Q: The target is a Nitrosopumilus output domain-containing protein from Archaea, possibly just one domain of it: MVENKGIPSSQELVAIAIEDALNEMGDPTLEIVSNRLFQEYRCSLLDCADHPDYLANVLKEIFGYAHIAIVEKIRNNLGEFAYEEPVEEFVRVLSK

The starting binder is a nanobody: EVQLVESGGGLVQAGGSLRLSCAASGFTVSDAYMDWYRQAPGKQRVVVASIVTGRPPEYSNSVKGRFTISRDNAKNTVYLQMNSLKPEDTAVYYCAALFTGPVTGKLRFYWGQGTQVTVSS

Predicted starting complex, target first:
Amino acid sequence: MVENKGIPSSQELVAIAIEDALNEMGDPTLEIVSNRLFQEYRCSLLDCADHPDYLANVLKEIFGYAHIAIVEKIRNNLGEFAYEEPVEEFVRVLSK
Amino acid sequence: EVQLVESGGGLVQAGGSLRLSCAASGFTVSDAYMDWYRQAPGKQRVVVASIVTGRPPEYSNSVKGRFTISRDNAKNTVYLQMNSLKPEDTAVYYCAALFTGPVTGKLRFYWGQGTQVTVSS
């Protein structure tokens, strides 16, 4: 095992922020979004750090305008990390 | 207690019109993201119309130009006017709301029980 267990990667931080926002909305929201990302883009939640555009498209398709509130919650879940690269770029593209 | 109660569904001939209503209680519709979804037999539930304060309504391509989402804030009610109905529009229609709970600060997502729309050819 070569991963740094003491400091989460940017991919892990992003995945946790997405999971937390979707879990607030109740079952089975996380499963629905994860399955759509995989079906349309072969993209996991960990991969979303590198593909904010895929996540934005999936959320818009599933939720319509309600995706705006979900994106804002994801940004808030990232807290201070939203202002540090590479997470800042993820947030910027996701929010467009 | 949050409730969404849909009404106005029924049987209509192709080319006809229906107006669905979604009466909301426990929150204010002008503070929420309000959607209409539909679910045809054996299909996934899909959004057909979206409304939120400050933005123009949005529609799926399959209903654009035929359906109109609107709301009456005084009655705390959202509507879906469905014109030029086709057999493909046959589905259960659900009203849905997403908002930040004022006490909890958490995202709250609610569905109604749905109302059946059947369009005969």

How does it sit?

A: Mainly against target helices. Numbering each chain sequentially, without an antibody scheme, the binder's CDR2 residues S50, V52, R55, P56 and E58 gather around target Y65. In CDR1, Y33 lies against target Y65, A66, I68 and A69. CDR3 residues L98, K106, L107 and F109 cover a patch including target E24 and M25. Framework Y37 and Q44 hydrogen-bond to the target's I62 backbone and R36, respectively.

All structures and effects here come from comparing computed models, not from measurements.

Q: With that as the baseline, would ordering Y33N with F109M give me a better binder?

A: No, a worse one is predicted. The replacements remove two rings, one against target Y65, A66, I68 and A69, the other against target M25. Lost packing is a plausible cause, but the variant has no reliable placement, and neither change can be blamed alone.

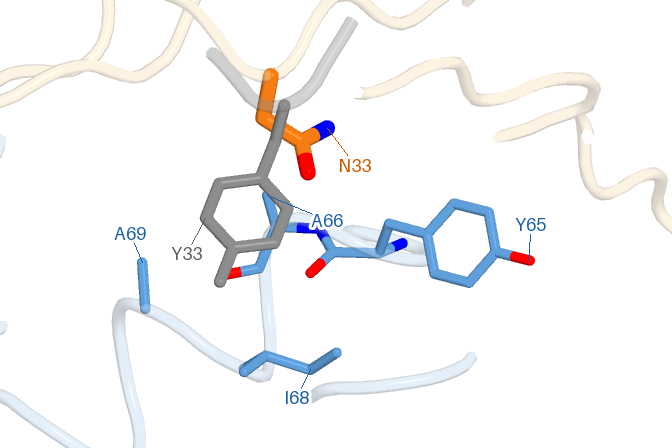
Binder Y33N beside target Y65, A66, I68 and A69, with the old side chain gray, the new one orange and target residues blue. Each close-up shows one of several predicted models, with close polar atoms joined by dashes; the text follows the consensus of the predictions, so the two can differ.

Q: Is L107Y beneficial, detrimental or neutral?

A: Neutral in the prediction, so leucine stays. Tyrosine keeps the backbone hydrogen bond to target E24 and the contact with M25, trading target K73 for A69, while binder Y33 loses target I68. A ring seems to fit without adding anything.

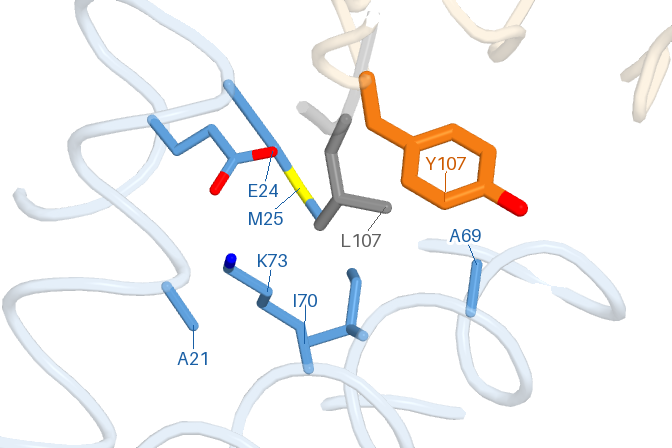
Binder L107Y near target E24, M25, A69 and K73.

Q: Rank D35M with E58R against the baseline. Which binds more strongly?

A: The baseline, as modelled. Binder D35, in CDR1, only grazes target F63 and A66, while binder E58 rests against target Y65. The pair removes two negative charges and adds a positive one, but the resulting pose is too uncertain to show what matters.

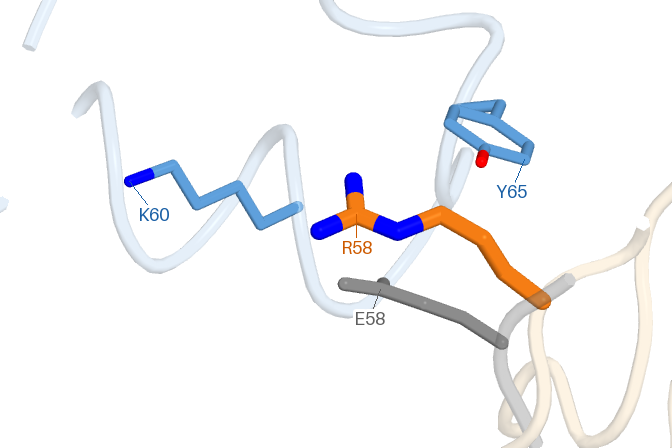
Binder E58R near target K60 and Y65.

Q: True or false: Y33N with L107M binds about as well as the baseline?

A: True, by prediction, and neither is kept. Binder N33 only brushes target Y65 and A66, and M107 exchanges leucine's contacts for target A69. Binder Y37 and S50 lose their hydrogen bonds, and R55 loses target I68. However, framework Y37 and V47 now meet target F63, and V47 forms a backbone hydrogen bond with target I62, which may compensate.

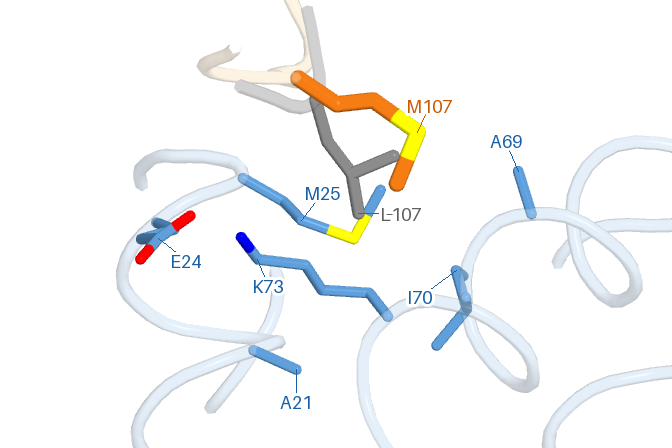
Binder L107M near target E24, M25, A69 and K73.

Q: Does L107G leave binding unchanged?

A: No, predicted binding goes down, and no dependable pose emerges. Glycine removes the side chain lying against target M25 and K73. It may also loosen the CDR3 backbone that bonds to target E24.

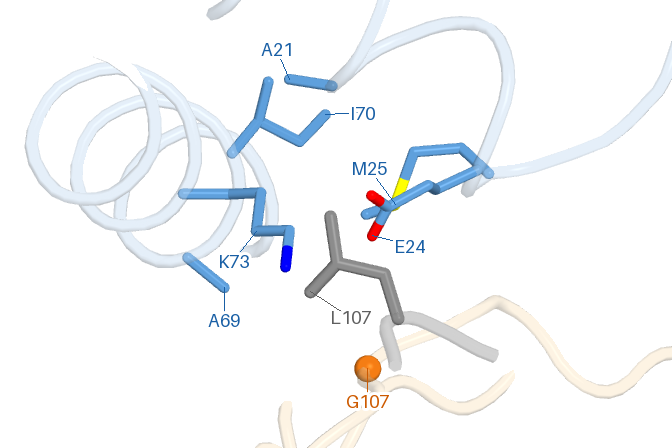
Binder L107G near target E24, M25 and K73.

Q: Would S50T with R55I give me a better binder?

A: No, it is expected to be worse. Binder S50 hydrogen-bonds to the backbone of target Y65, and R55 lies along target Y65 and I68. Both new side chains branch close to the backbone and might crowd this spot, though their contacts are unresolved.

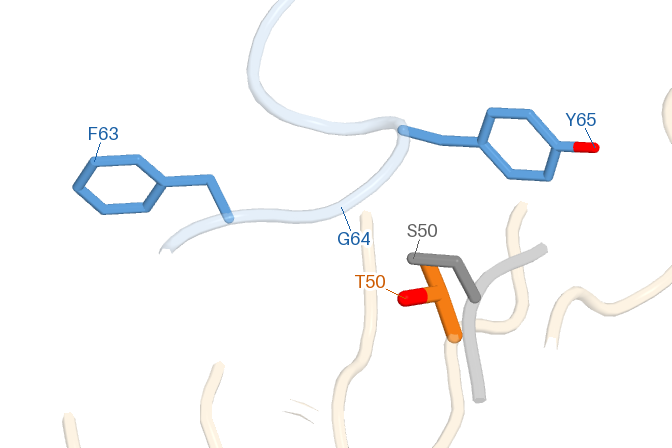
Binder S50T near target F63, G64 and Y65.

Q: Choose a label for Y33W: beneficial, detrimental or neutral.

A: Detrimental, as computed. Tyrosine fits against target Y65, A66, I68 and A69. Tryptophan's double ring may be too bulky for that helix face, but there is no trustworthy pose to confirm it.

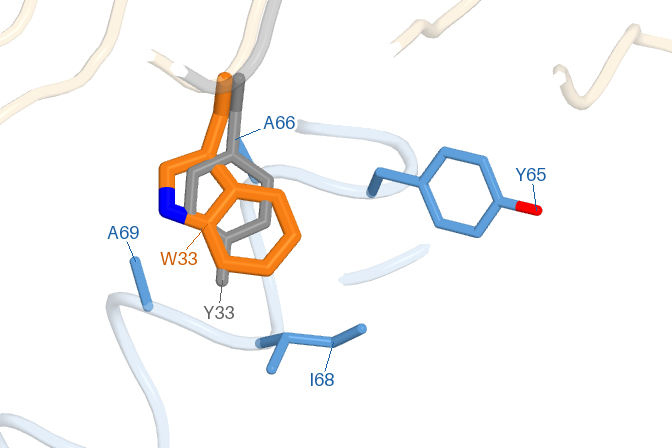
Binder Y33W near target Y65, A66, I68 and A69.

Q: Which binds more strongly, L107A or the baseline?

A: The baseline is predicted to, and the variant cannot be placed confidently. Alanine is less flexible than glycine yet also falls short, suggesting that this position needs enough side chain to reach the target around M25 or A69.

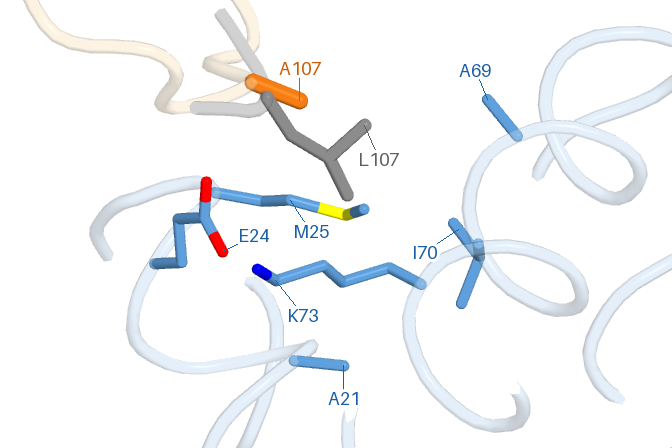
Binder L107A near target E24, M25, A69 and K73.

Q: Suppose I claim that V52F and the baseline bind about equally. True or false?

A: True in the models, so valine stays. Both side chains lean on target Y65, and binder L107 gains target A69, with no evident benefit.

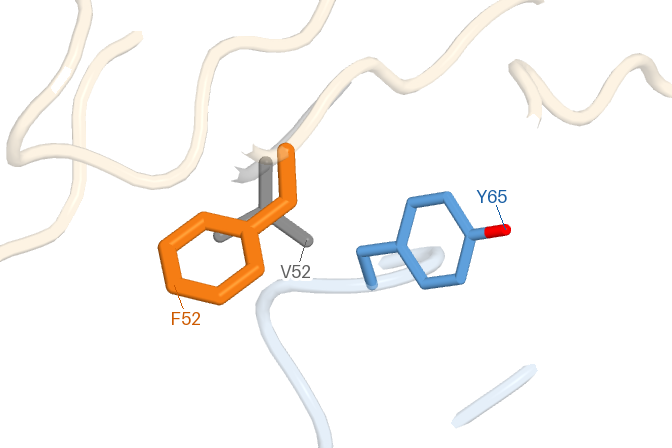
Binder V52F beside target Y65.

Q: Does Y33D with K106R leave binding unchanged?

A: No, predicted binding falls sharply. Aspartate puts a charge where a ring covers the target's largely nonpolar Y65, A66, I68 and A69, and burying it is probably costly. Arginine preserves the positive charge beside target E24, but without a credible pose or a separate variant it cannot be cleared.

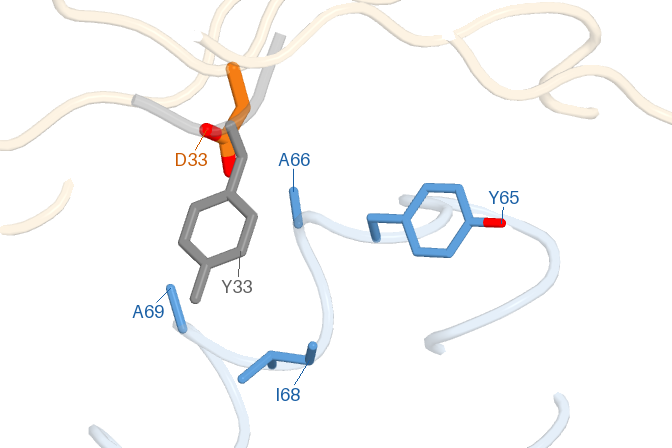
Binder Y33D near target Y65, A66, I68 and A69.

Q: Would ordering Y33H with P56G improve on what I have?

A: No, the prediction is a worse binder, with no settled pose. Histidine offers the target helix a smaller, more polar ring. Glycine frees a backbone that, with proline, hydrogen-bonds to target Y65. Either could contribute.

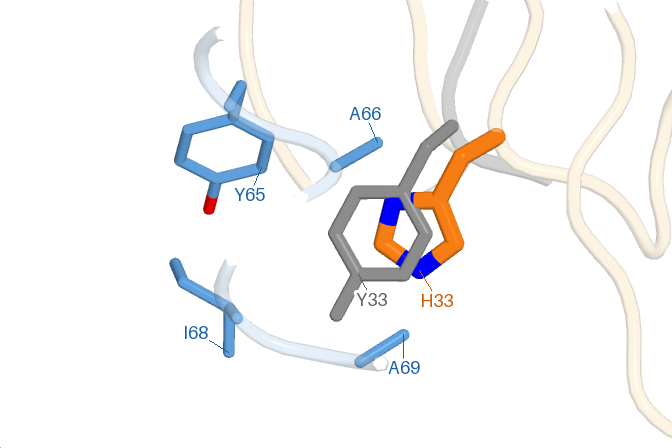
Binder Y33H near target Y65, A66, I68 and A69.

Q: How would you label I51A with F109I: beneficial, detrimental or neutral?

A: Beneficial by prediction, and both enter the baseline. Binder I109 keeps target M25 and adds F63, so a branched aliphatic side chain may suit this hydrophobic patch better. Binder L107 gains target A69, while L98 loses target M25. Binder position 51, in CDR2, hardly meets target Y65 before or after, but this step does not separate the two replacements.

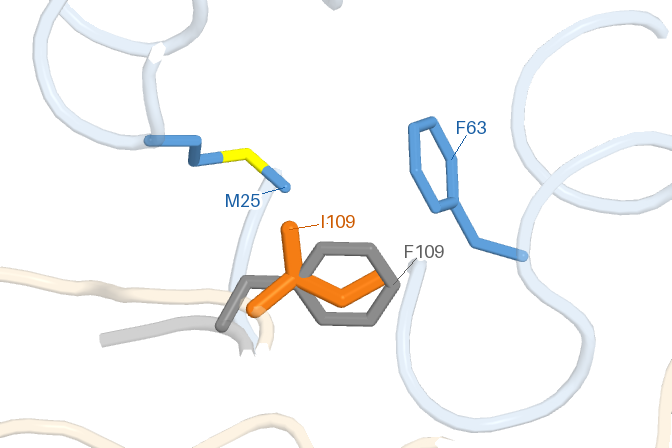
Binder F109I near target M25 and F63.

Q: Rank E58F against this new baseline.

A: The baseline is predicted to bind far more strongly. Glutamate lies against target Y65, and phenylalanine yields no reliable pose. Its bulk or the lost charge may matter, but that contact alone does not explain so large a drop.

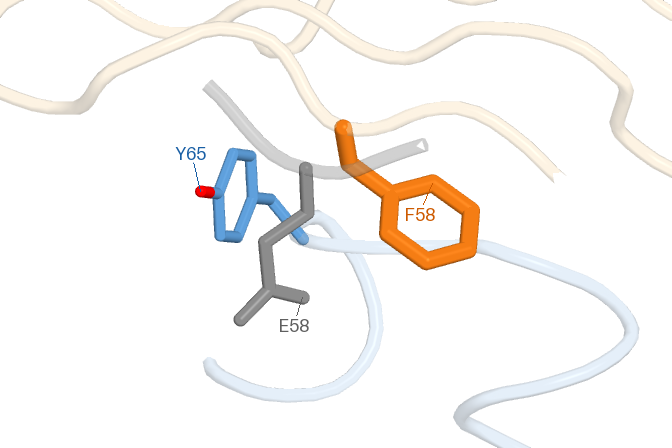
Binder E58F beside target Y65.

Q: True or false: Y33F and the baseline bind about equally?

A: False; the variant is predicted to bind better and is carried forward. In the baseline entering this step, binder Y33 contacts target Y65, A66 and A69; phenylalanine also reaches I68. Dropping the hydroxyl may let the ring settle more snugly on this nonpolar face.

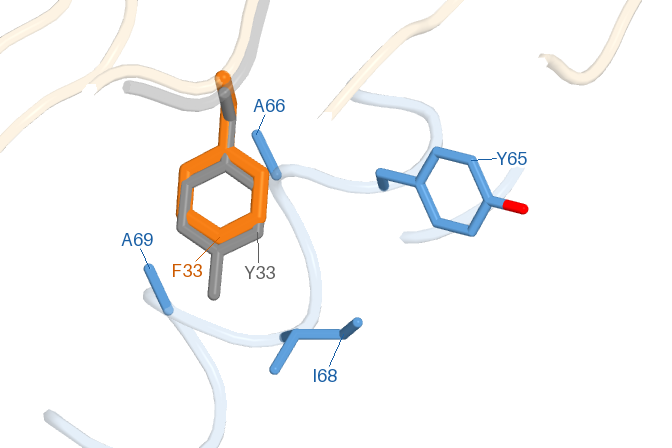
Binder Y33F near target Y65, A66, I68 and A69.

Q: Is binding unchanged by R108M?

A: No, computed binding goes down. In the current baseline, R108 in CDR3 hydrogen-bonds to the backbone of target E24. Methionine's side chain cannot donate such a bond and only skims that residue, which probably explains the loss.

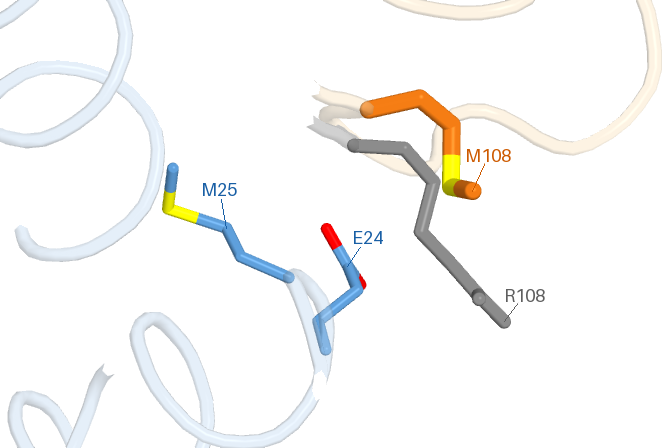
Binder R108M near target E24 and M25.

Q: Would ordering L98V give me a better binder?

A: Yes, a better one is predicted, and it becomes the baseline. Both residues sit against target A66, so the contacts do not explain the gain. The shorter valine may simply fit more easily.

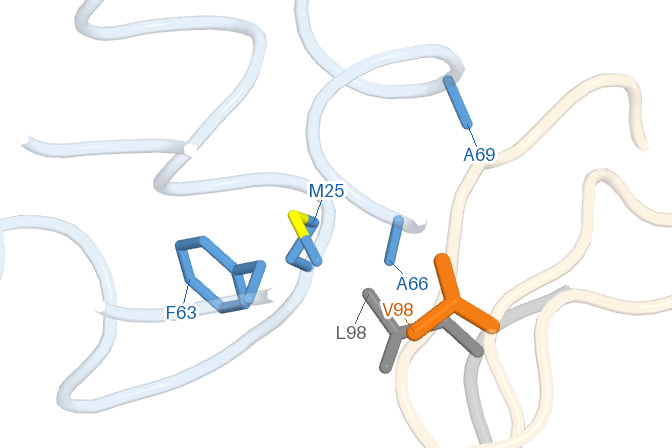
Binder L98V near target M25, F63, A66 and A69.

Q: Which design is best overall?

A: The one carrying Y33F, I51A, L98V and F109I: EVQLVESGGGLVQAGGSLRLSCAASGFTVSDAFMDWYRQAPGKQRVVVASAVTGRPPEYSNSVKGRFTISRDNAKNTVYLQMNSLKPEDTAVYYCAAVFTGPVTGKLRIYWGQGTQVTVSS

It is predicted to bind far better than the start, with moderate confidence in the modelled interface.

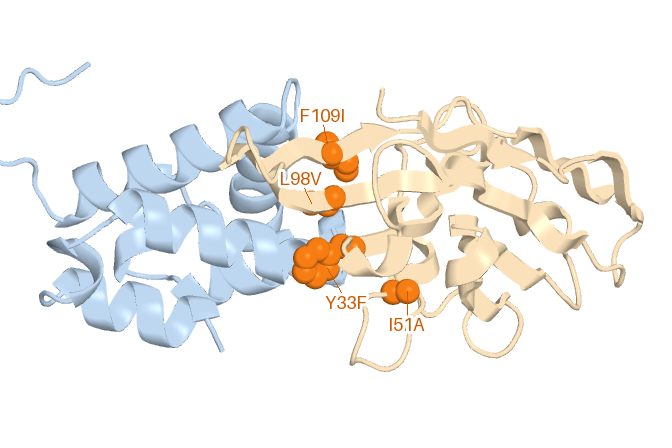
The final complex, with the target pale blue, the binder pale orange and side chains that differ from the start as orange spheres.

Q: What does this target want from a binder?

A: The predictions favor well-fitted nonpolar side chains over the target's Y65 to I70 stretch and its M25 and F63 patch. On the binder, that means phenylalanine at 33, valine at 98 and isoleucine at 109, the last supported only alongside alanine at 51. Position 107 seems to need a substantial side chain, such as leucine or tyrosine. They also favor keeping binder R108 for its hydrogen bond to target E24, and binder S50, R55, P56 and E58 around target Y65, though the evidence for the first three comes from paired replacements.

They argue against glycine or alanine at binder 107, tryptophan at 33 and especially phenylalanine at 58. Smaller polar or charged residues at 33, seen only in pairs, never come out ahead, and extra aromatic bulk at 52 or 107 brings no predicted gain.